Designing a nanobody against ketosteroid isomerase

This site on bacterial ketosteroid isomerase poses a problem of mixed chemistry. Aromatic and aliphatic side chains from loops and strands lie beside a helix bearing both small alanines and charged residues. Covering nonpolar surface is generally favorable, whereas taking water away from a charge has a cost, and a binder here faces both at once.

The target sequence is: MTGVQSKTKHPAHEAGRRSREAVIARDKEAWLSVFADGAIVEDPIGPSAFDPEGTGHRGRDAISAFWDKAIAPTDKIEFVFRDTYQCGNEEANVGHILITTGDYQITAEGVFTYKANDEGQMVALRAYWEMDRAAASAKKVSG

The starting nanobody sequence is: ELQLVESGGGLVQAGGSLTVSCAASGRTLSDYDAGWSRQAPGKERELVAVIFTDGSTSYADTVKGRFTISRDNAKNTLYLQMNSLKPEDTAMYYCAAWRWLGGFVSYWGQGTQVTVSG

Modelled complex:
């Protein structure tokens, strides 16, 4: 992984790493196992195509449904973080996610944050990116 | 497949107005989020206006108050009304449509040139 600064082991960093590895491996059960009971996913934060009410995906059933609508349909997801900041039990990553679906690759530039509990479980995954700007970045990669 | 064809570009004096159009065919445009991006030579593509499936709109700060996006569902056509044009609005204007749910897809037109002189 390039662009991630090497830092003292941190619960949110480890929870984030487990989350990203499960997404890259396309392993839904591994991904769900990262989250504490009652955790929230906001990706992106606020009203969006994935979350019209903008209240977040709270709890295992909602987080599972988010995977099915947002992650499962993709062919590949890559994480490219250039800066990482750790404060308390939280980590913020600055950079982008590359999402490949069919013939298209989009770039979701933003800030990707993880919050962990004392047991190292993810309690909040909150991503700051703008879906319309990501859509506008789409490039045809196979034709 | 959704096909998008822009028209209406041209040369216009600073302070003037121009409307560009994007005719869609093959699929219903209102099923997609749609928008206008622009690219000037040597610059990255900039999203300037979006109309969402629910009809709400969003604008870049650089064009807010001057540009208006609209969609005519009966004609399957997207419009960008550009008022108070400035030389820095000079760019190739691209129509785009995209959908996130059910797997991301996007469609782009070939672009129409807008040149603002003066």

Residues are numbered sequentially along each chain, without an antibody numbering scheme, and CDR1, CDR2 and CDR3 are the nanobody's variable loops. Every structure and outcome here comes from computation, and none from measurement.

Design 1. Problem: Would changing binder glycine 103 to tyrosine hurt the grip on the target? Solution: Yes, it is predicted to weaken binding greatly. Gly103, in CDR3, only grazes target Pro73 and Thr101, and with tyrosine there the binder has no reliable placement. Light contact need not mean spare room: the ring may crowd the target, or the loop may need a backbone shape that glycine adopts most easily.

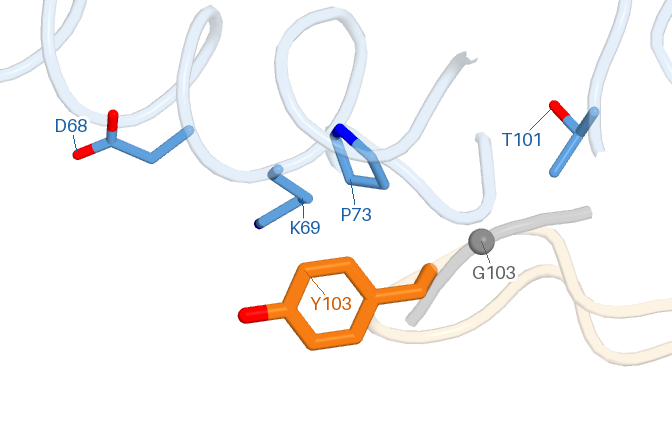
Binder glycine 103 to tyrosine, with the old residue in gray, the new one in orange, and target Asp68, Lys69, Pro73 and Thr101 in blue. Here and below, any dashes link polar atoms that lie close in one sampled model; the description keeps to bonds found in a majority of the models.

Design 2. Problem: Does changing serine 58 to histidine make the binder a weaker or stronger partner? Solution: Much weaker, the prediction suggests. Ser58, in CDR2, brushes Asp132 on the target helix. Histidine could in principle hydrogen bond to that carboxylate, but no convincing complex emerges, perhaps because a ring is too bulky here.

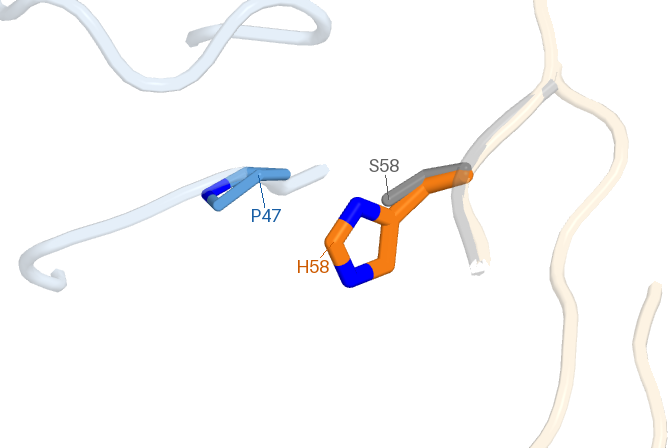
Binder serine 58 to histidine, with the old binder overlaid on the new pose and target Pro47 drawn.

Design 3. Problem: Good or bad for binding: binder tryptophan 100 to methionine? Solution: Very bad, as computed. Trp100, in CDR3, rests against target Ala49, Phe50 and Trp129 in loops, Ile106 in a strand, and Met131, Ala134 and Ala135 in the helix. With methionine, the binding mode becomes uncertain. A flexible chain, though hydrophobic, probably cannot span this patch as the broad, rigid indole does.

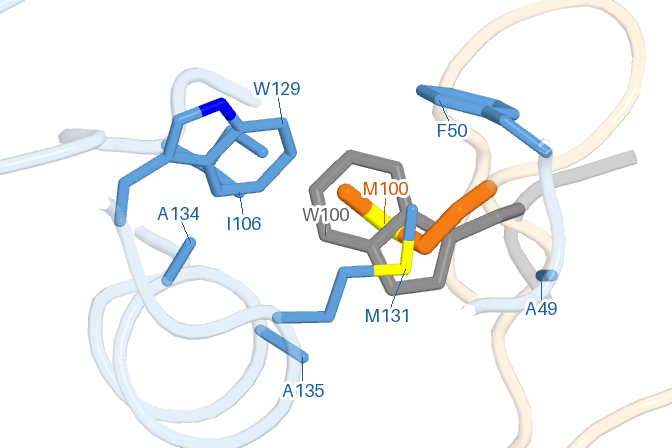
Binder tryptophan 100 to methionine, shown with target Ala49, Phe50, Ile106, Trp129, Met131, Ala134 and Ala135.

Design 4. Problem: Would changing binder phenylalanine 104 to leucine loosen its hold? Solution: Yes, modelled binding falls sharply. The binder's Phe104, in CDR3, lies against target Tyr104, Ile106, Ala135 and Ala138, and the leucine variant cannot be placed with confidence. Leucine keeps the nonpolar character, so the ring's reach and flat face are likely what is missed.

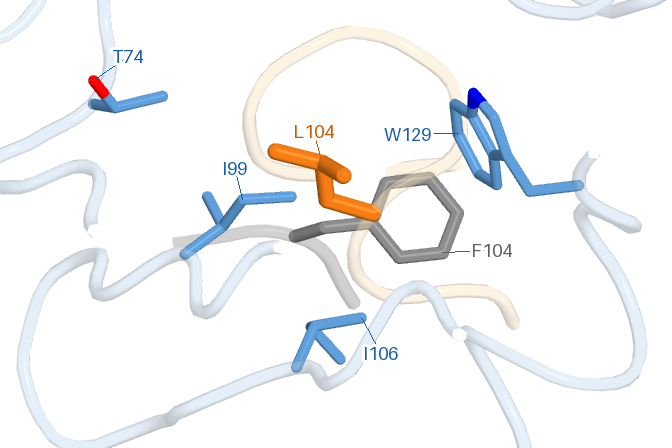
Binder phenylalanine 104 to leucine, with the old binder overlaid on the new pose and target Thr74, Ile99, Ile106 and Trp129 drawn.

Design 5. Problem: Is the binder a weaker or stronger partner after changing serine 58 to tyrosine? Solution: Far weaker, by prediction. Serine's light touch on target Asp132 gives way to an unresolved interface. Since histidine fares similarly, this CDR2 position may have little room for a ring.

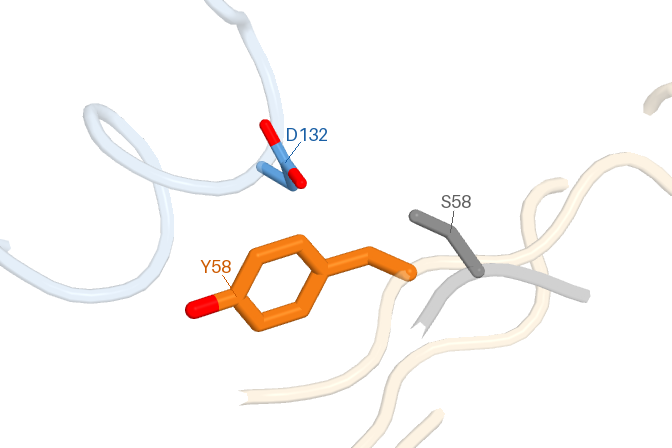
Binder serine 58 to tyrosine, shown with target Asp132.

Design 6. Problem: Is binder tryptophan 98 to leucine good or bad for binding? Solution: Bad, with a large predicted loss. Trp98, in CDR3, covers target Asp132 and Ala135, about a turn apart on the helix. Leucine yields no dependable complex, plausibly because it is too small to cover that stretch.

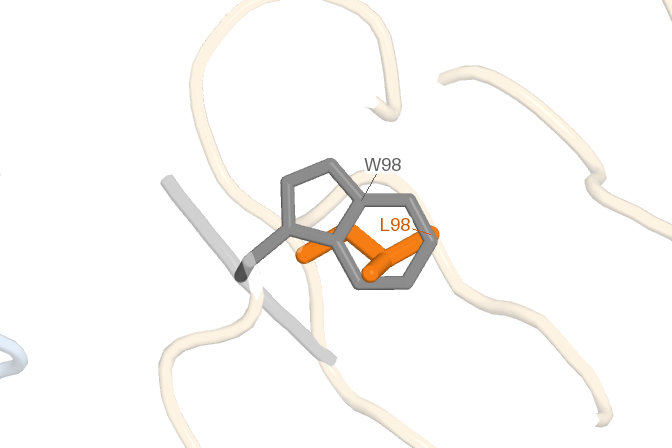
Binder tryptophan 98 to leucine, with the old binder overlaid on the new pose and no target residue near enough to draw.

Design 7. Problem: Would changing binder phenylalanine 52 to leucine hurt the grip? Solution: Yes, binding is expected to be much weaker. Phe52, in CDR2, leans on target Asp132, and after the edit the binder's position is in doubt. Leucine presumably gives up the ring's packing while offering the carboxylate nothing in return.

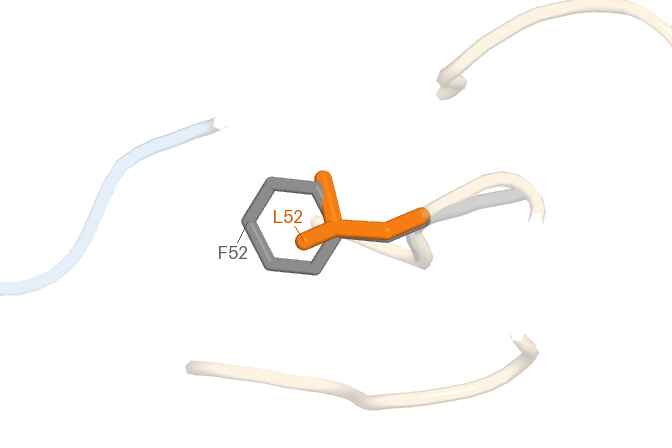
Binder phenylalanine 52 to leucine, with the old binder overlaid on the new pose and no target residue within drawing range.

Design 8. Problem: Does changing tryptophan 100 to tyrosine give a weaker or stronger binder? Solution: A far weaker one, it appears from the computation. Tryptophan's contacts across the nonpolar patch, including target Phe50, Trp129 and Met131, are replaced by no trustworthy arrangement. Being aromatic seems insufficient, as tyrosine is smaller and brings a polar hydroxyl to a greasy surface.

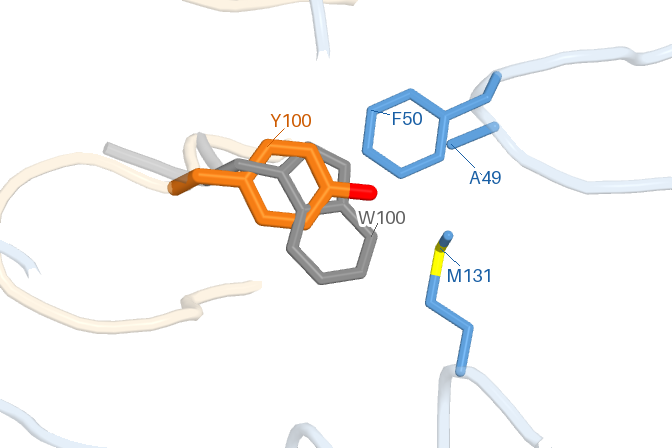
Binder tryptophan 100 to tyrosine, with the old binder overlaid on the new pose and target Ala49, Phe50 and Met131 drawn.

Design 9. Problem: Good or bad for binding: binder glycine 102 to tyrosine? Solution: Very bad, in the prediction. Gly102 has no consistent contact with the target, yet the variant lacks a credible binding mode. The contacts do not explain this, though CDR3 may need glycine's flexibility to turn here.

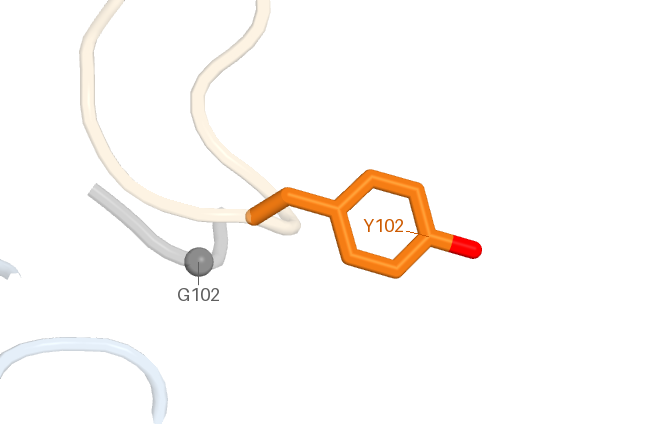
Binder glycine 102 to tyrosine, with the old binder overlaid on the new pose and no target residue close enough to show.

Design 10. Problem: Would changing binder leucine 101 to phenylalanine weaken its hold? Solution: Yes, predicted binding drops steeply. Leu101, in CDR3, nestles against target Ala49 and Phe50, whereas phenylalanine loses those contacts and merely skims target Lys69. The branched side chain seems to fit this target loop better than a larger, flat ring.

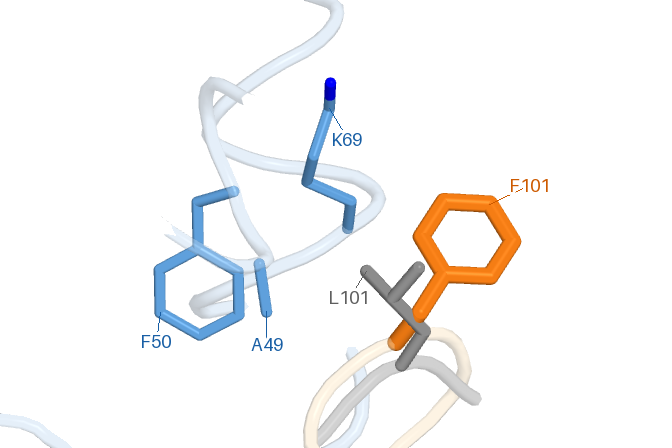
Binder leucine 101 to phenylalanine, shown with target Ala49, Phe50 and Lys69.

Design 11. Problem: Is the binder a weaker or stronger partner after changing serine 106 to threonine? Solution: Much weaker, as modelled. The binder's Ser106, in CDR3, makes a backbone hydrogen bond to target Tyr104, while the threonine variant has no well-defined complex. Threonine keeps the hydroxyl and adds only a methyl group, and the contacts leave so large a loss unexplained.

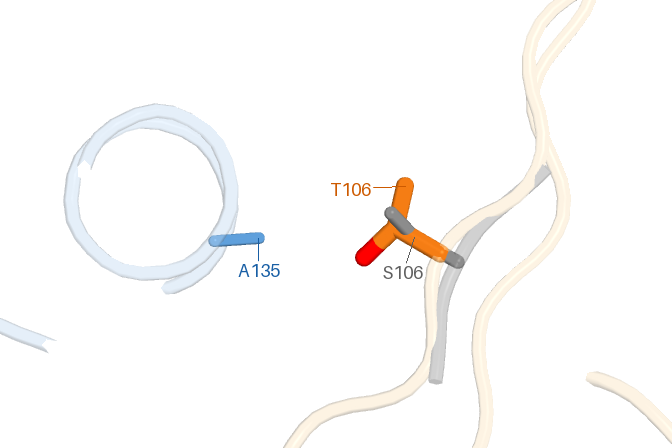
Binder serine 106 to threonine, with the old binder overlaid on the new pose and target Ala135 drawn.

Design 12. Problem: Good or bad for binding: binder serine 106 to valine? Solution: Good, by prediction. The backbone hydrogen bond to target Tyr104 gives way to packing against that residue. Valine has nearly threonine's shape, with a methyl in place of the hydroxyl, which suggests that a branched side chain suits this aromatic neighbor when it is wholly nonpolar. This becomes the best design so far, and Val106 is carried forward.

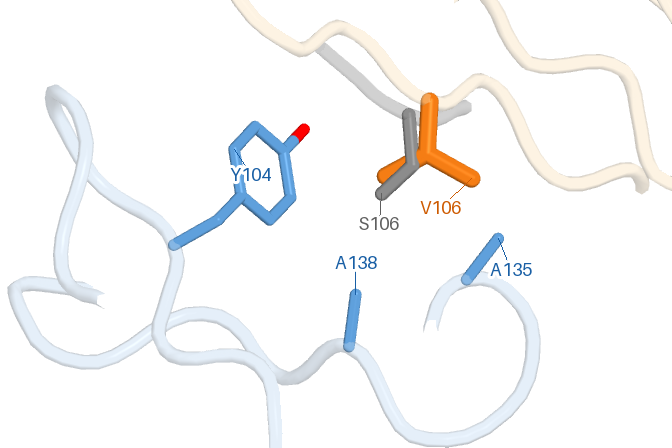
Binder serine 106 to valine, shown with target Tyr104, Ala135 and Ala138.

Design 13. Problem: With Val106 in place, would changing binder glycine 103 to leucine hurt the grip? Solution: Yes, computed binding falls far below that of the best design so far. Gly103 just brushes target Pro73, and leucine leaves the binder without a reliable placement. Tyrosine does the same, so the difficulty probably lies in added bulk or lost backbone freedom.

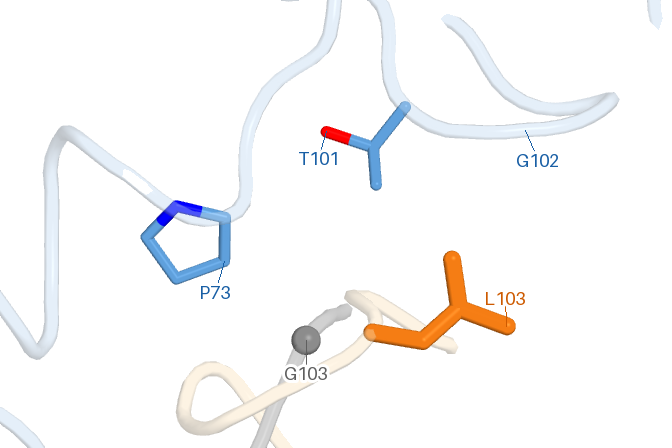
Binder glycine 103 to leucine, shown with target Pro73, Thr101 and Gly102.

Design 14. Problem: Does changing tryptophan 100 to proline make the binder a weaker or stronger partner? Solution: Far weaker, it is predicted. The indole that bridges the target's loops, strand and helix is gone, and no convincing interface remains. Proline offers much less surface and may also distort CDR3 by restricting its backbone.

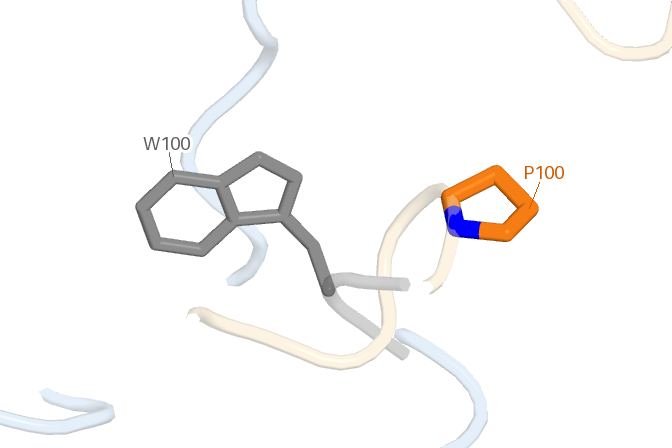
Binder tryptophan 100 to proline, with the old binder overlaid on the new pose and no target residue near enough to draw.

Design 15. Problem: Is binder tryptophan 100 to methionine good or bad for binding alongside Val106? Solution: Very bad again, as computed. Trp100 covers the same nonpolar patch as before, and methionine once more leaves the complex uncertain. Valine's packing on target Tyr104 apparently cannot make up for the missing indole.

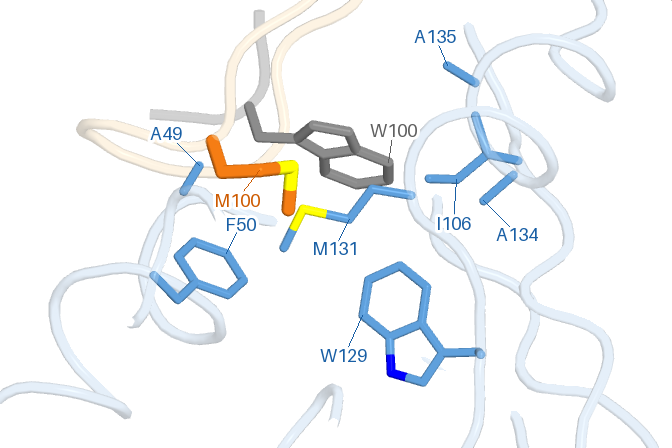
Binder tryptophan 100 to methionine, drawn with target Ala49, Phe50, Ile106, Trp129, Met131, Ala134 and Ala135.

Design 16. Problem: Would changing binder phenylalanine 52 to arginine hurt the grip? Solution: No, it is predicted to improve it. Where phenylalanine only rests against target Asp132, arginine forms a salt bridge with it. Binder Asp33, in CDR1, now also lies near that aspartate, a meeting of like charges that arginine may help offset. Set beside the leucine result, this suggests that the ring can go if its replacement answers the target's charge. Arg52 is kept.

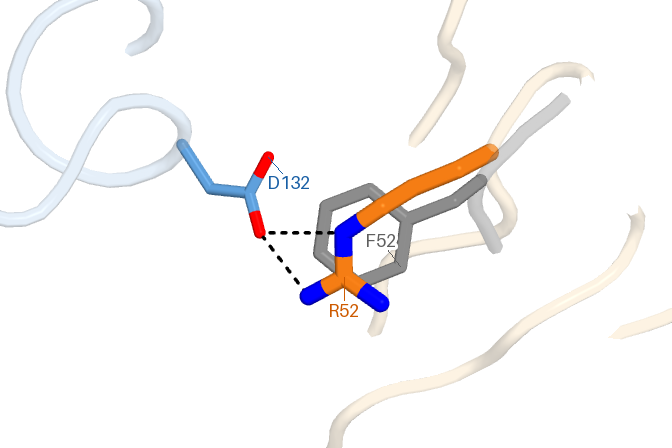
Binder phenylalanine 52 to arginine, shown with target Asp132.

The best design overall combines serine 106 to valine with phenylalanine 52 to arginine. It is predicted to bind far better than the starting nanobody, and its interface is modelled with confidence.

Its sequence is: ELQLVESGGGLVQAGGSLTVSCAASGRTLSDYDAGWSRQAPGKERELVAVIRTDGSTSYADTVKGRFTISRDNAKNTLYLQMNSLKPEDTAMYYCAAWRWLGGFVVYWGQGTQVTVSG

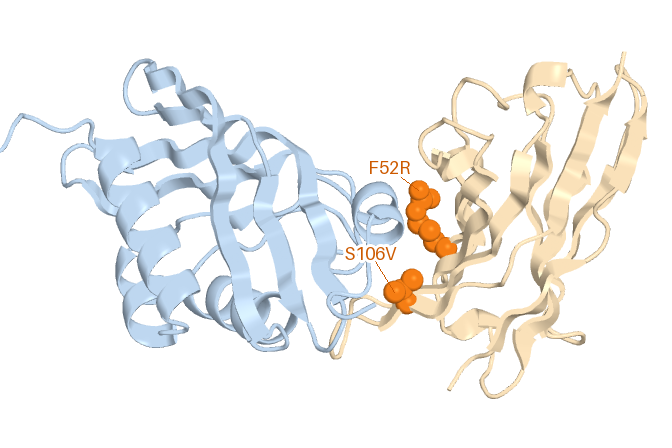
The whole final complex, with the target in pale blue, the binder in pale orange, and binder Arg52 and Val106 as orange spheres.

For this target, the predictions favor a binder whose CDR3 supplies well-fitted nonpolar surface. Binder Trp100 spans the patch around target Phe50, Trp129 and Met131, binder Trp98 covers the helix, and binder Phe104 lies against target Thr101, Ile106, Ala135 and Ala138. Aliphatic side chains complete the fit, with binder Leu101 against target Phe50 and Lys69, and binder Val106 against target Tyr104. Target Asp132 is best met by a positive partner, arginine at binder position 52. Binder Leu47, Val50 and Trp108 also touch the helix, although their preferences are untested.

The predictions argue against shrinking the aromatics at binder positions 98, 100 and 104, placing rings at 58 or 101, and putting bulky residues in place of Gly102 or Gly103. They also disfavor leucine at 52 and threonine at 106, conservative as those edits look.